The binder covered an exposed edge of the target's β-sheet, the loop leading into it, and an adjoining helix rich in acidic and aromatic side chains. The target was a bacterial HicB family antitoxin from a type II toxin-antitoxin system, and the binder was an antibody Fv.

Target sequence: MMKYKGYTAQIEIDEEADILFGKVVDIRDTITFQGDTVEELRQAFYDSVDDYLDWCQELETEMAAKS

Starting design: VH: QVQLVQSGAEVKKPGSSVKVSCKASGGTSRNYIISWVRQAPGQGLEWMGWIITLFGTTNYAQKFQGRVIITADESSNTAYMELNSLKSEDTAVYYCAKDLGRVGSKSNYWIFSPLDIWGQGTMVTVSS VL: DIVLTQTPLSLPVSLGDQASISCRSSQSLLDSFSYSNLHWYLQKPGQSPKLLIYKVSDRYSGVPDRFSGSGSGTDFTLKISRVEAEDLGVYFCSQLDFYLKYTFGAGTKLELK

Modelled complex:
Amino acid sequence: MMKYKGYTAQIEIDEEADILFGKVVDIRDTITFQGDTVEELRQAFYDSVDDYLDWCQELETEMAAKS
Amino acid sequence: QVQLVQSGAEVKKPGSSVKVSCKASGGTSRNYIISWVRQAPGQGLEWMGWIITLFGTTNYAQKFQGRVIITADESSNTAYMELNSLKSEDTAVYYCAKDLGRVGSKSNYWIFSPLDIWGQGTMVTVSS
Amino acid sequence: DIVLTQTPLSLPVSLGDQASISCRSSQSLLDSFSYSNLHWYLQKPGQSPKLLIYKVSDRYSGVPDRFSGSGSGTDFTLKISRVEAEDLGVYFCSQLDFYLKYTFGAGTKLELK
């Protein structure tokens, strides 16, 4: 289980594709990430959470501007 | 606001193929998650697959695996769905729909959400 | 694959009635998503589907507050507090599974008595 900024990820191995696959759990949206190595997977997880948080802020700003 | 405009109705013979287009306009992004969903006359909605348009990454429903090919042309902001070996039960309205979510710039993560914008639909009729 | 079962398949109503539509999943949606990735669409006659409710209970932009969604795990409900003529049509639930595949319920037709 990987953790970052209060988020947790569930990891899965796709042996046929030889790739590591992860999903952020306990979150309102579906966030998935992948990598060829544990290091790449961890960075993809971190990047996905950071982008998700930025996206949530963008949506709040857009909704406020339209009010 | 993004709009999805699909190609016109088609009449096809059994055994042939159809390729339906879906052009995205009015948005600032060139990277969308586009799903294809069909609806036979008087029936419900059936998801066929999605594509990440910038990178060409696809995911297909098991029922259509091997028969459907979903592609995208980044330069024209257009996604395509090709269905091969058509049968009469493939007669349906075919929709494209945009996912509300986001795609990472390096294509190593995806944020999925509901399908918020739908095209007008393309009727495909398969008859002898 | 996850199967979504909607009940009823047809719901006759009078304008002003309260309406309730059920969507049941063959597998729990809770463990993969805190809010479950369960959505509701309305398809009016002759139109494309339109998003109403996403993530169980969040109303999409422009959706009136007479629409509400609830549920968790396997059981989800869409309620309309007072049906108006513009609400008539077919309601679909949908979900996105762990492998990023969408499925839809068979639909519930909301129609006048």
């Amino acid at each position: 289980m990987m953790k970052y900024k209060g988020y947790t990820a569930q990891i899965e191995i796709d042996e046929e594709a030889d790739i590591l696959f992860g999903k952020v759990v306990d979150i309102r949206d579906t966030i998935t990430f992948q990598g060829d190595t544990v290091e790449e997977l961890r960075q993809a997880f971190y990047d996905s959470v950071d982008d998700y948080l930025d996206w949530c802020q963008e949506l709040e700003t857009e909704m406020a501007a339209k009010s | 606001q993004v709009q999805l405009v699909q190609s016109g109705a088609e009449v096809k013979k059994p055994g042939s193929s159809v390729k339906v287009s879906c052009k995205a306009s009015g948005g600032t992004s060139r990277n969308y998650i586009i799903s294809w969903v069909r609806q036979a006359p008087g029936q419900g909605l059936e998801w066929m697959g999605w594509i990440i348009t910038l990178f060409g990454t696809t995911n297909y429903a098991q029922k259509f695996q091997g028969r459907v090919i979903i592609t995208a042309d980044e330069s024209s902001n257009t996604a395509y769905m090709e269905l091969n070996s058509l049968k009469s039960e493939d007669t349906a309205v075919y929709y494209c729909a945009k996912d509300l979510g986001r795609v990472g710039s390096k294509s190593n993560y995806w944020i999925f959400s509901p399908l918020d914008i739908w095209g007008q639909g393309t009727m495909v009729t398969v008859s002898s | 694959d996850i199967v979504l079962t909607q009940t009823p398949l047809s719901l006759p109503v009078s304008l002003g009635d309260q309406a309730s539509i059920s969507c049941r999943s063959s597998q729990s949606l809770l463990d993969s998503f805190s809010y479950s990735n369960l959505h509701w669409y309305l398809q009016k006659p002759g139109q494309s589907p339109k998003l109403l409710i996403y993530k169980v209970s969040d109303r999409y932009s422009g959706v009136p507050d007479r629409f509400s969604g609830s549920g968790s795990g396997t059981d989800f409900t869409l309620k309309i507090s007072r049906v108006e003529a513009e609400d008539l049509g077919v309601y679909f639930c949908s979900q996105l599974d762990f492998y990023l595949k969408y499925t839809f319920g068979a639909g519930t037709k909301l129609e006048l008595k």

Every structure and outcome described here was computed, not measured. Numbering runs sequentially along each chain; binder residues are marked VH or VL, and unmarked residues belong to the target.

At the start, CDR-H3 lay along the sheet edge, with the backbones of VH N108, VH W110 and VH F112 hydrogen-bonded to those of Q34, T32 and T30. Between them, VH Y109 and VH I111 reached toward the helix.

The first mutant was VH L100R/F112Y. The leucine had only grazed W55, while the phenylalanine had rested on T30. The pair greatly improved predicted binding and became the incumbent, the design to beat. VH R100 lay against L59 and VH Y112 kept the T30 contacts. Positive charge probably suited the acidic helix, though neither substitution was tested alone.

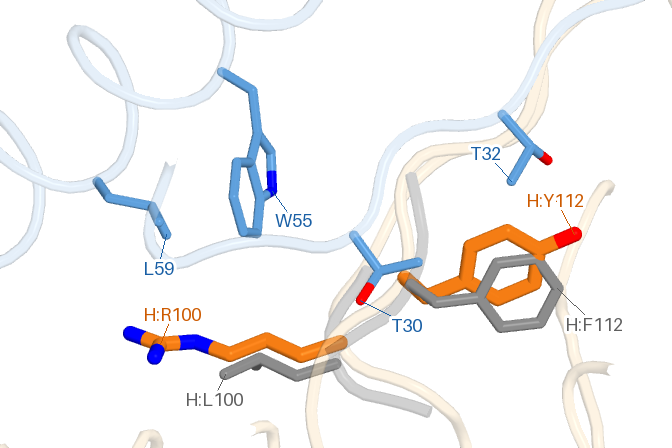
VH L100R/F112Y beside T30, T32, W55 and L59, with old side chains gray, new ones orange and target residues blue. In every panel, a dashed line is a polar contact in that particular model; the text counts only contacts that most of the models share.

VH N108A/Y109A trimmed an asparagine that touched A44 and a tyrosine that nestled among F33, D47, S48 and D51, hydrogen-bonding to the last. This was by far the weaker binder in the prediction. It could not be placed reliably, perhaps because alanine left the space between strand and helix empty.

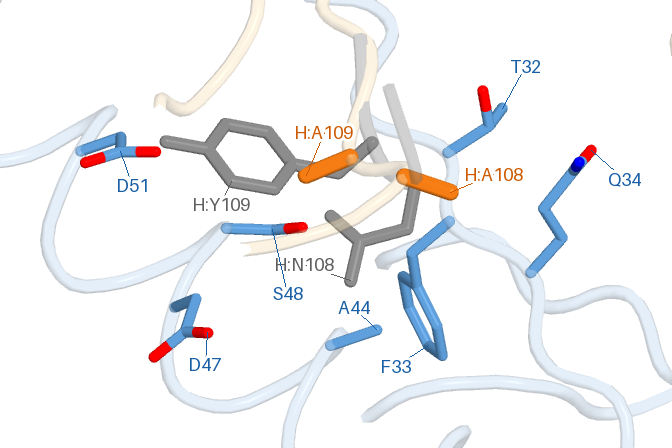
VH N108A/Y109A near F33, Q34, A44 and D51.

VH R102Y/Y109S replaced the same tyrosine along with an arginine that leaned on W55 and formed salt bridges with D51 and E58. Computed affinity fell steeply. No dependable structure emerged, and the lost charge and the missing ring at VH 109 were both plausible causes.

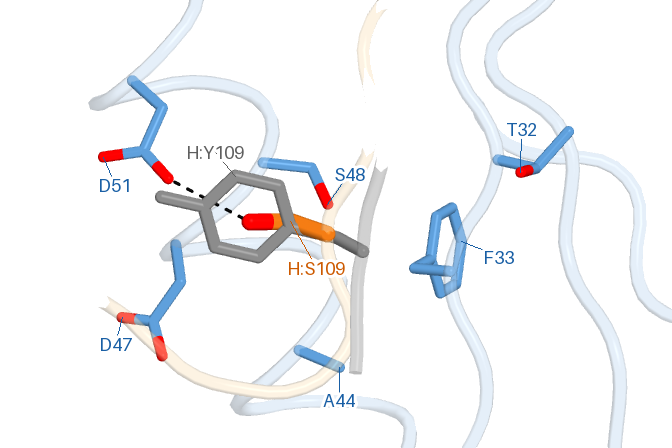
VH Y109S near F33, D47, S48 and D51.

In VH N108S/S113W, the outgoing asparagine had touched A44 and the outgoing serine W55. In a word, the prediction was better, and this mutant became the incumbent. VH S108 gave up A44 but kept the Q34 backbone bond, VH W113 met W55, and VH Y112 gained a hydrogen bond to T32. The broad indole may have covered the helix's hydrophobic face more fully, although its contribution was not isolated.

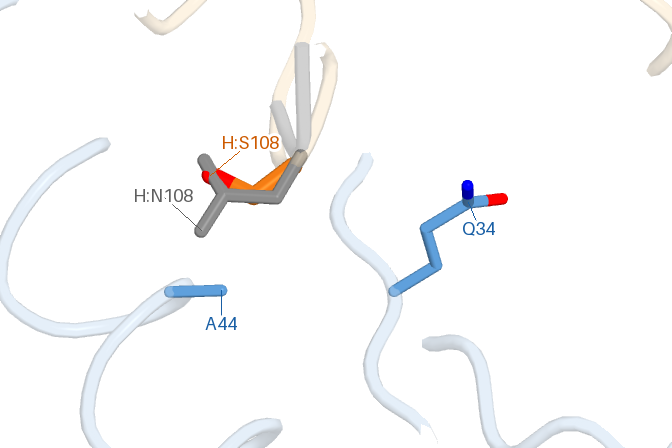
VH N108S beside Q34 and A44.

The next mutant combined VH R100H/Y112W with VL Y35M/K55E. In the incumbent, VH R100 bonded to W55 and paired with E62, VH Y112 contacted T30 and T32, VL Y35 had no steady partner, and VL K55 paired with D29. The outcome was a large loss of predicted binding. The histidine scarcely reached the helix and the glutamate sat near D29, whereas the tryptophan preserved the strand hydrogen bonds and the methionine found D26 and I27. Broken salt bridges and repulsion between acids were the likeliest explanation.

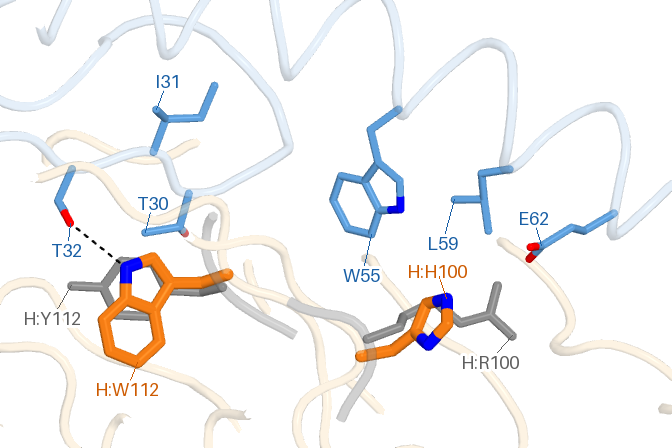
VH R100H/Y112W with T30, T32, W55 and E62.

VH S108A/Y109N changed the serine bonded to Q34 and the tyrosine lodged between F33 and the helix. It sharply weakened modelled binding. The Q34 bond survived and VH N109 still hydrogen-bonded to D51, but packing against D47 and D51 disappeared, as did the bridge from VH R102 to D51. A hydrogen bond apparently could not stand in for the ring.

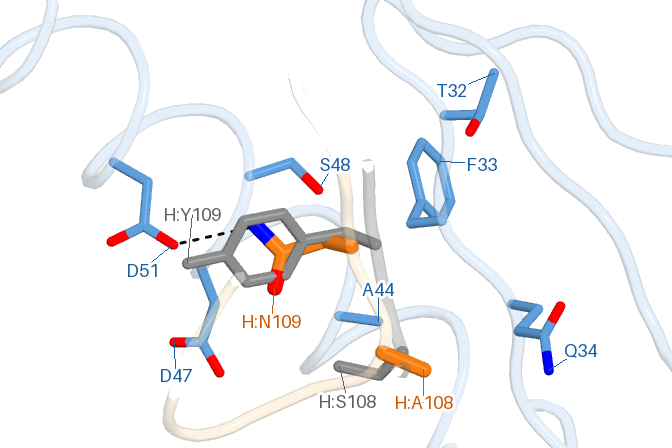
VH S108A/Y109N near F33, Q34, S48 and D51.

VH R100L/W110P removed the arginine paired with E62 and the tryptophan whose backbone bonded to T32. The mutant was predicted to be much the weaker binder, and its placement was uncertain. Proline lacks an amide hydrogen and could have disrupted strand pairing, while leucine could offer E62 no charge.

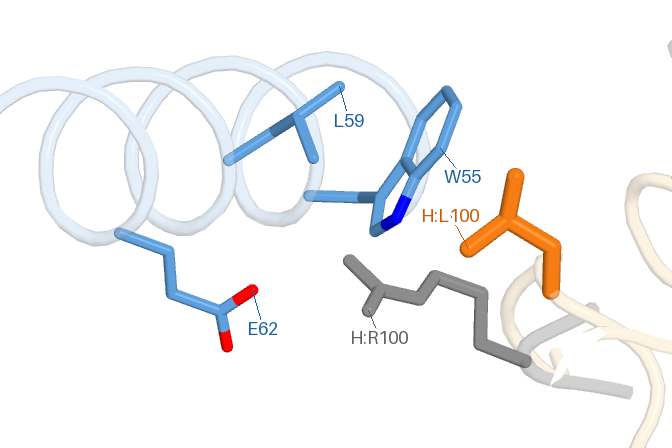
VH R100L beside W55, L59 and E62.

VH Y109T came with VL F98M, replacing the helix-facing tyrosine and a phenylalanine resting on T32. Expected affinity dropped a long way. The threonine touched A44 and S48 and bonded to D51 but missed F33, and the methionine lay on F21. VH R102 again lost D51, suggesting that the tyrosine had also helped organize its neighbours.

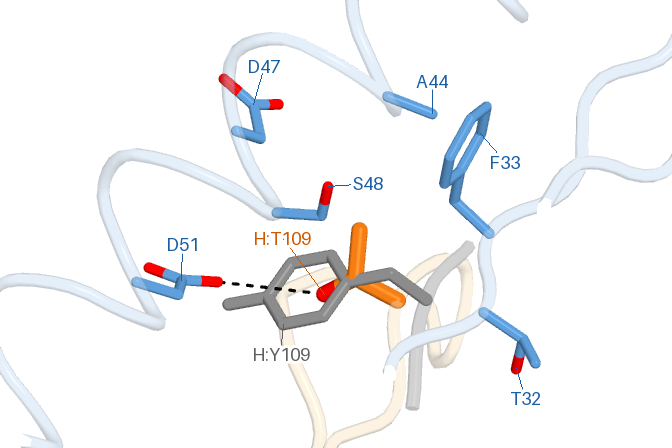
VH Y109T with F33, A44, S48 and D51.

VH Y109M/W110Y exchanged adjacent aromatics, the first packed against F33 and the helix, the second backbone-bonded to T32. The computed verdict was far worse. There was no trustworthy pose to explain it, though flexible methionine may have been a poor match for a site that held a flat ring.

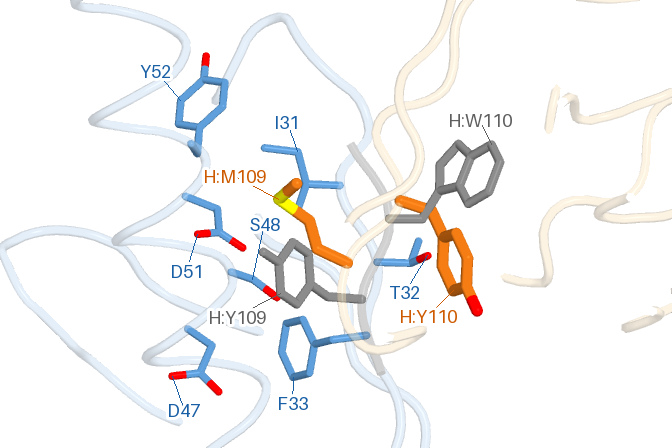
VH Y109M/W110Y near T32, F33, S48 and D51.

VH S108L and VL F33L replaced the serine paired with Q34 and a phenylalanine lying on K23. The outcome was no real change in predicted binding, so the incumbent stayed. VH L108 kept the backbone bond and added packing against Q34, while VL L33 spread over F21, G22 and K23. Both positions seemed tolerant, and the extra contacts brought no evident benefit.

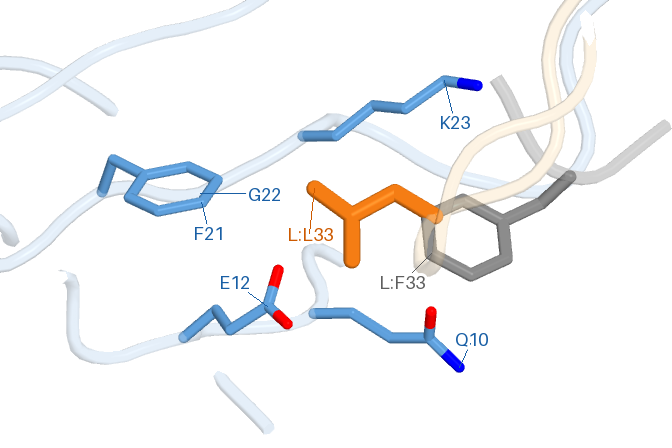
VL F33L near F21, G22 and K23, with the old binder laid onto the new pose.

VH S108Q/Y109I again altered the partner of Q34 and the tyrosine bonded to D51. It severely weakened predicted binding, leaving no reliable pose. Branched isoleucine was hydrophobic but presumably lacked the shape and hydroxyl that suited this site.

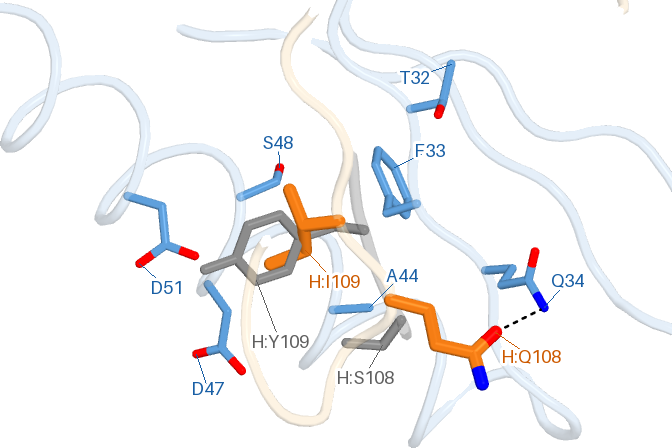
VH S108Q/Y109I beside F33, Q34, D47 and D51.

VH N31R/I52V/S108N/W110Y changed two residues with no steady target contact and the two backbone-bonded to Q34 and T32. This was the stronger binder in the prediction and became the incumbent. VH R31, in CDR-H1, formed a salt bridge with D51, VH N108 regained A44, VH Y110 held the T32 bond, and VH V52 remained without a partner. The added charge pair was a plausible contributor, but the credit could not be divided.

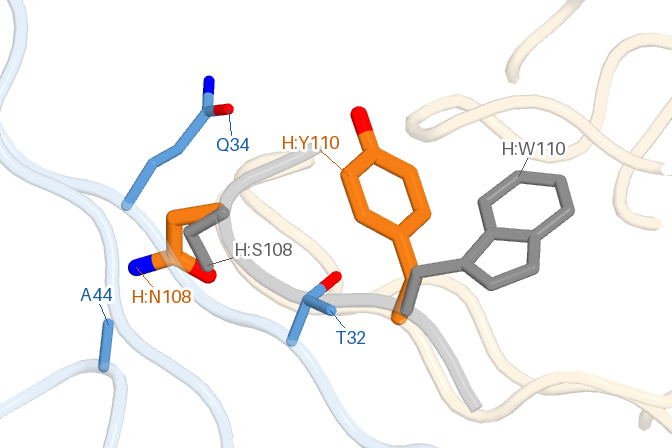
VH S108N/W110Y with T32, Q34 and A44.

VH Y109L/Y110T replaced the tyrosine against F33 and the helix and its neighbour paired with T32. Modelled affinity went down sharply, and no convincing complex was found. Leucine may have been unable to fill the ring's place, though the threonine could also have contributed.

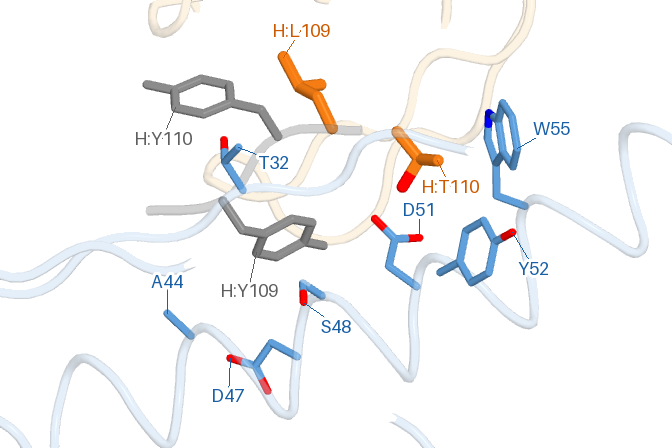
VH Y109L/Y110T, laid onto the earlier design's pose, near T32, S48 and D51.

VH N108P/Y112F removed the asparagine touching A44 and the hydroxyl of the tyrosine bonded to T32. Put briefly, the prediction was worse. Backbone pairing persisted at both positions, but VH F112 lost T32, the binder shifted, and VH R31 parted from D51. Either the missing hydroxyl or proline's rigidity might have prompted the movement.

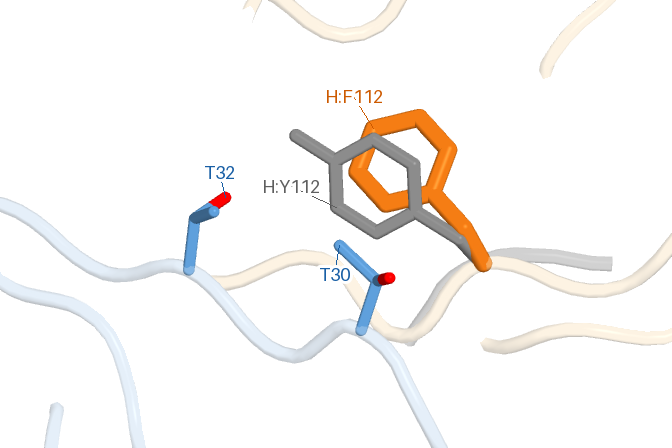
VH Y112F beside T30 and T32.

VH Y109D and VL F33W replaced the tyrosine bonded to D51 and a phenylalanine that by then touched F21, K23 and T32. The outcome was a loss of computed binding. In a shifted pose, the aspartate sat close to D47 and D51, the tryptophan only brushed Q10 and I27, and both VH R31 and VH R102 lost their bridges to D51. Repulsion probably contributed, although the contacts did not explain why this loss was milder than the others involving VH Y109.

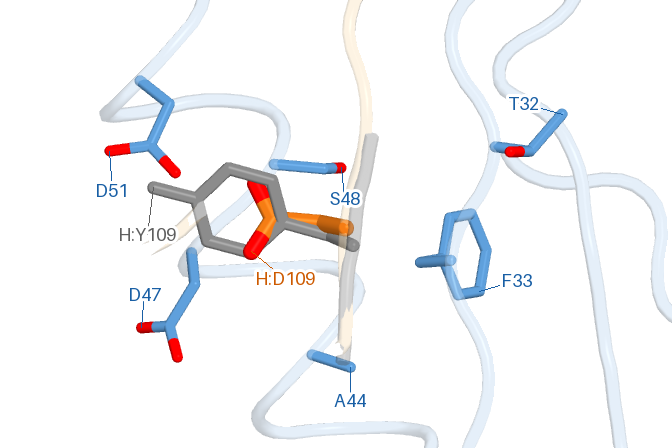
VH Y109D near F33, D47, S48 and D51.

The best design overall carried VH N31R/I52V/L100R/W110Y/F112Y/S113W with VL unchanged. Its interface was confidently modelled, and it was predicted to bind far better than the start.

Final design: VH: QVQLVQSGAEVKKPGSSVKVSCKASGGTSRRYIISWVRQAPGQGLEWMGWIVTLFGTTNYAQKFQGRVIITADESSNTAYMELNSLKSEDTAVYYCAKDRGRVGSKSNYYIYWPLDIWGQGTMVTVSS VL: DIVLTQTPLSLPVSLGDQASISCRSSQSLLDSFSYSNLHWYLQKPGQSPKLLIYKVSDRYSGVPDRFSGSGSGTDFTLKISRVEAEDLGVYFCSQLDFYLKYTFGAGTKLELK

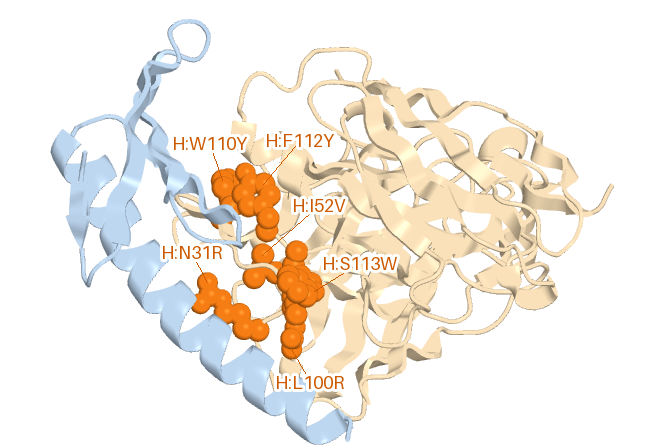
The final complex, with the target pale blue, the binder pale orange and side chains that differ from the start as orange spheres.

Taken together, the predictions favored a CDR-H3 that paired with the sheet edge through the backbones of VH 108, VH 110 and VH 112. The first accepted asparagine, serine or leucine, the second tryptophan or tyrosine, and the third appeared to prefer tyrosine, which could bond to T32. Tyrosine at VH 109 was the clearest preference: every mutant lacking it fared worse, although each carried another substitution too.

Along the helix, the favored designs placed hydrophobic bulk at VH 111 and VH 113 against W55 and its neighbours, and arginines at VH 31, VH 100 and VH 102 opposite D51, E58 and E62. VL K55 complemented D29, while VL F33 and VL F98 covered F21 and T32. The predictions argued against shrinking VH Y109 or making it aliphatic, putting proline in the paired strand, removing those positive charges, or setting acids opposite the target's own.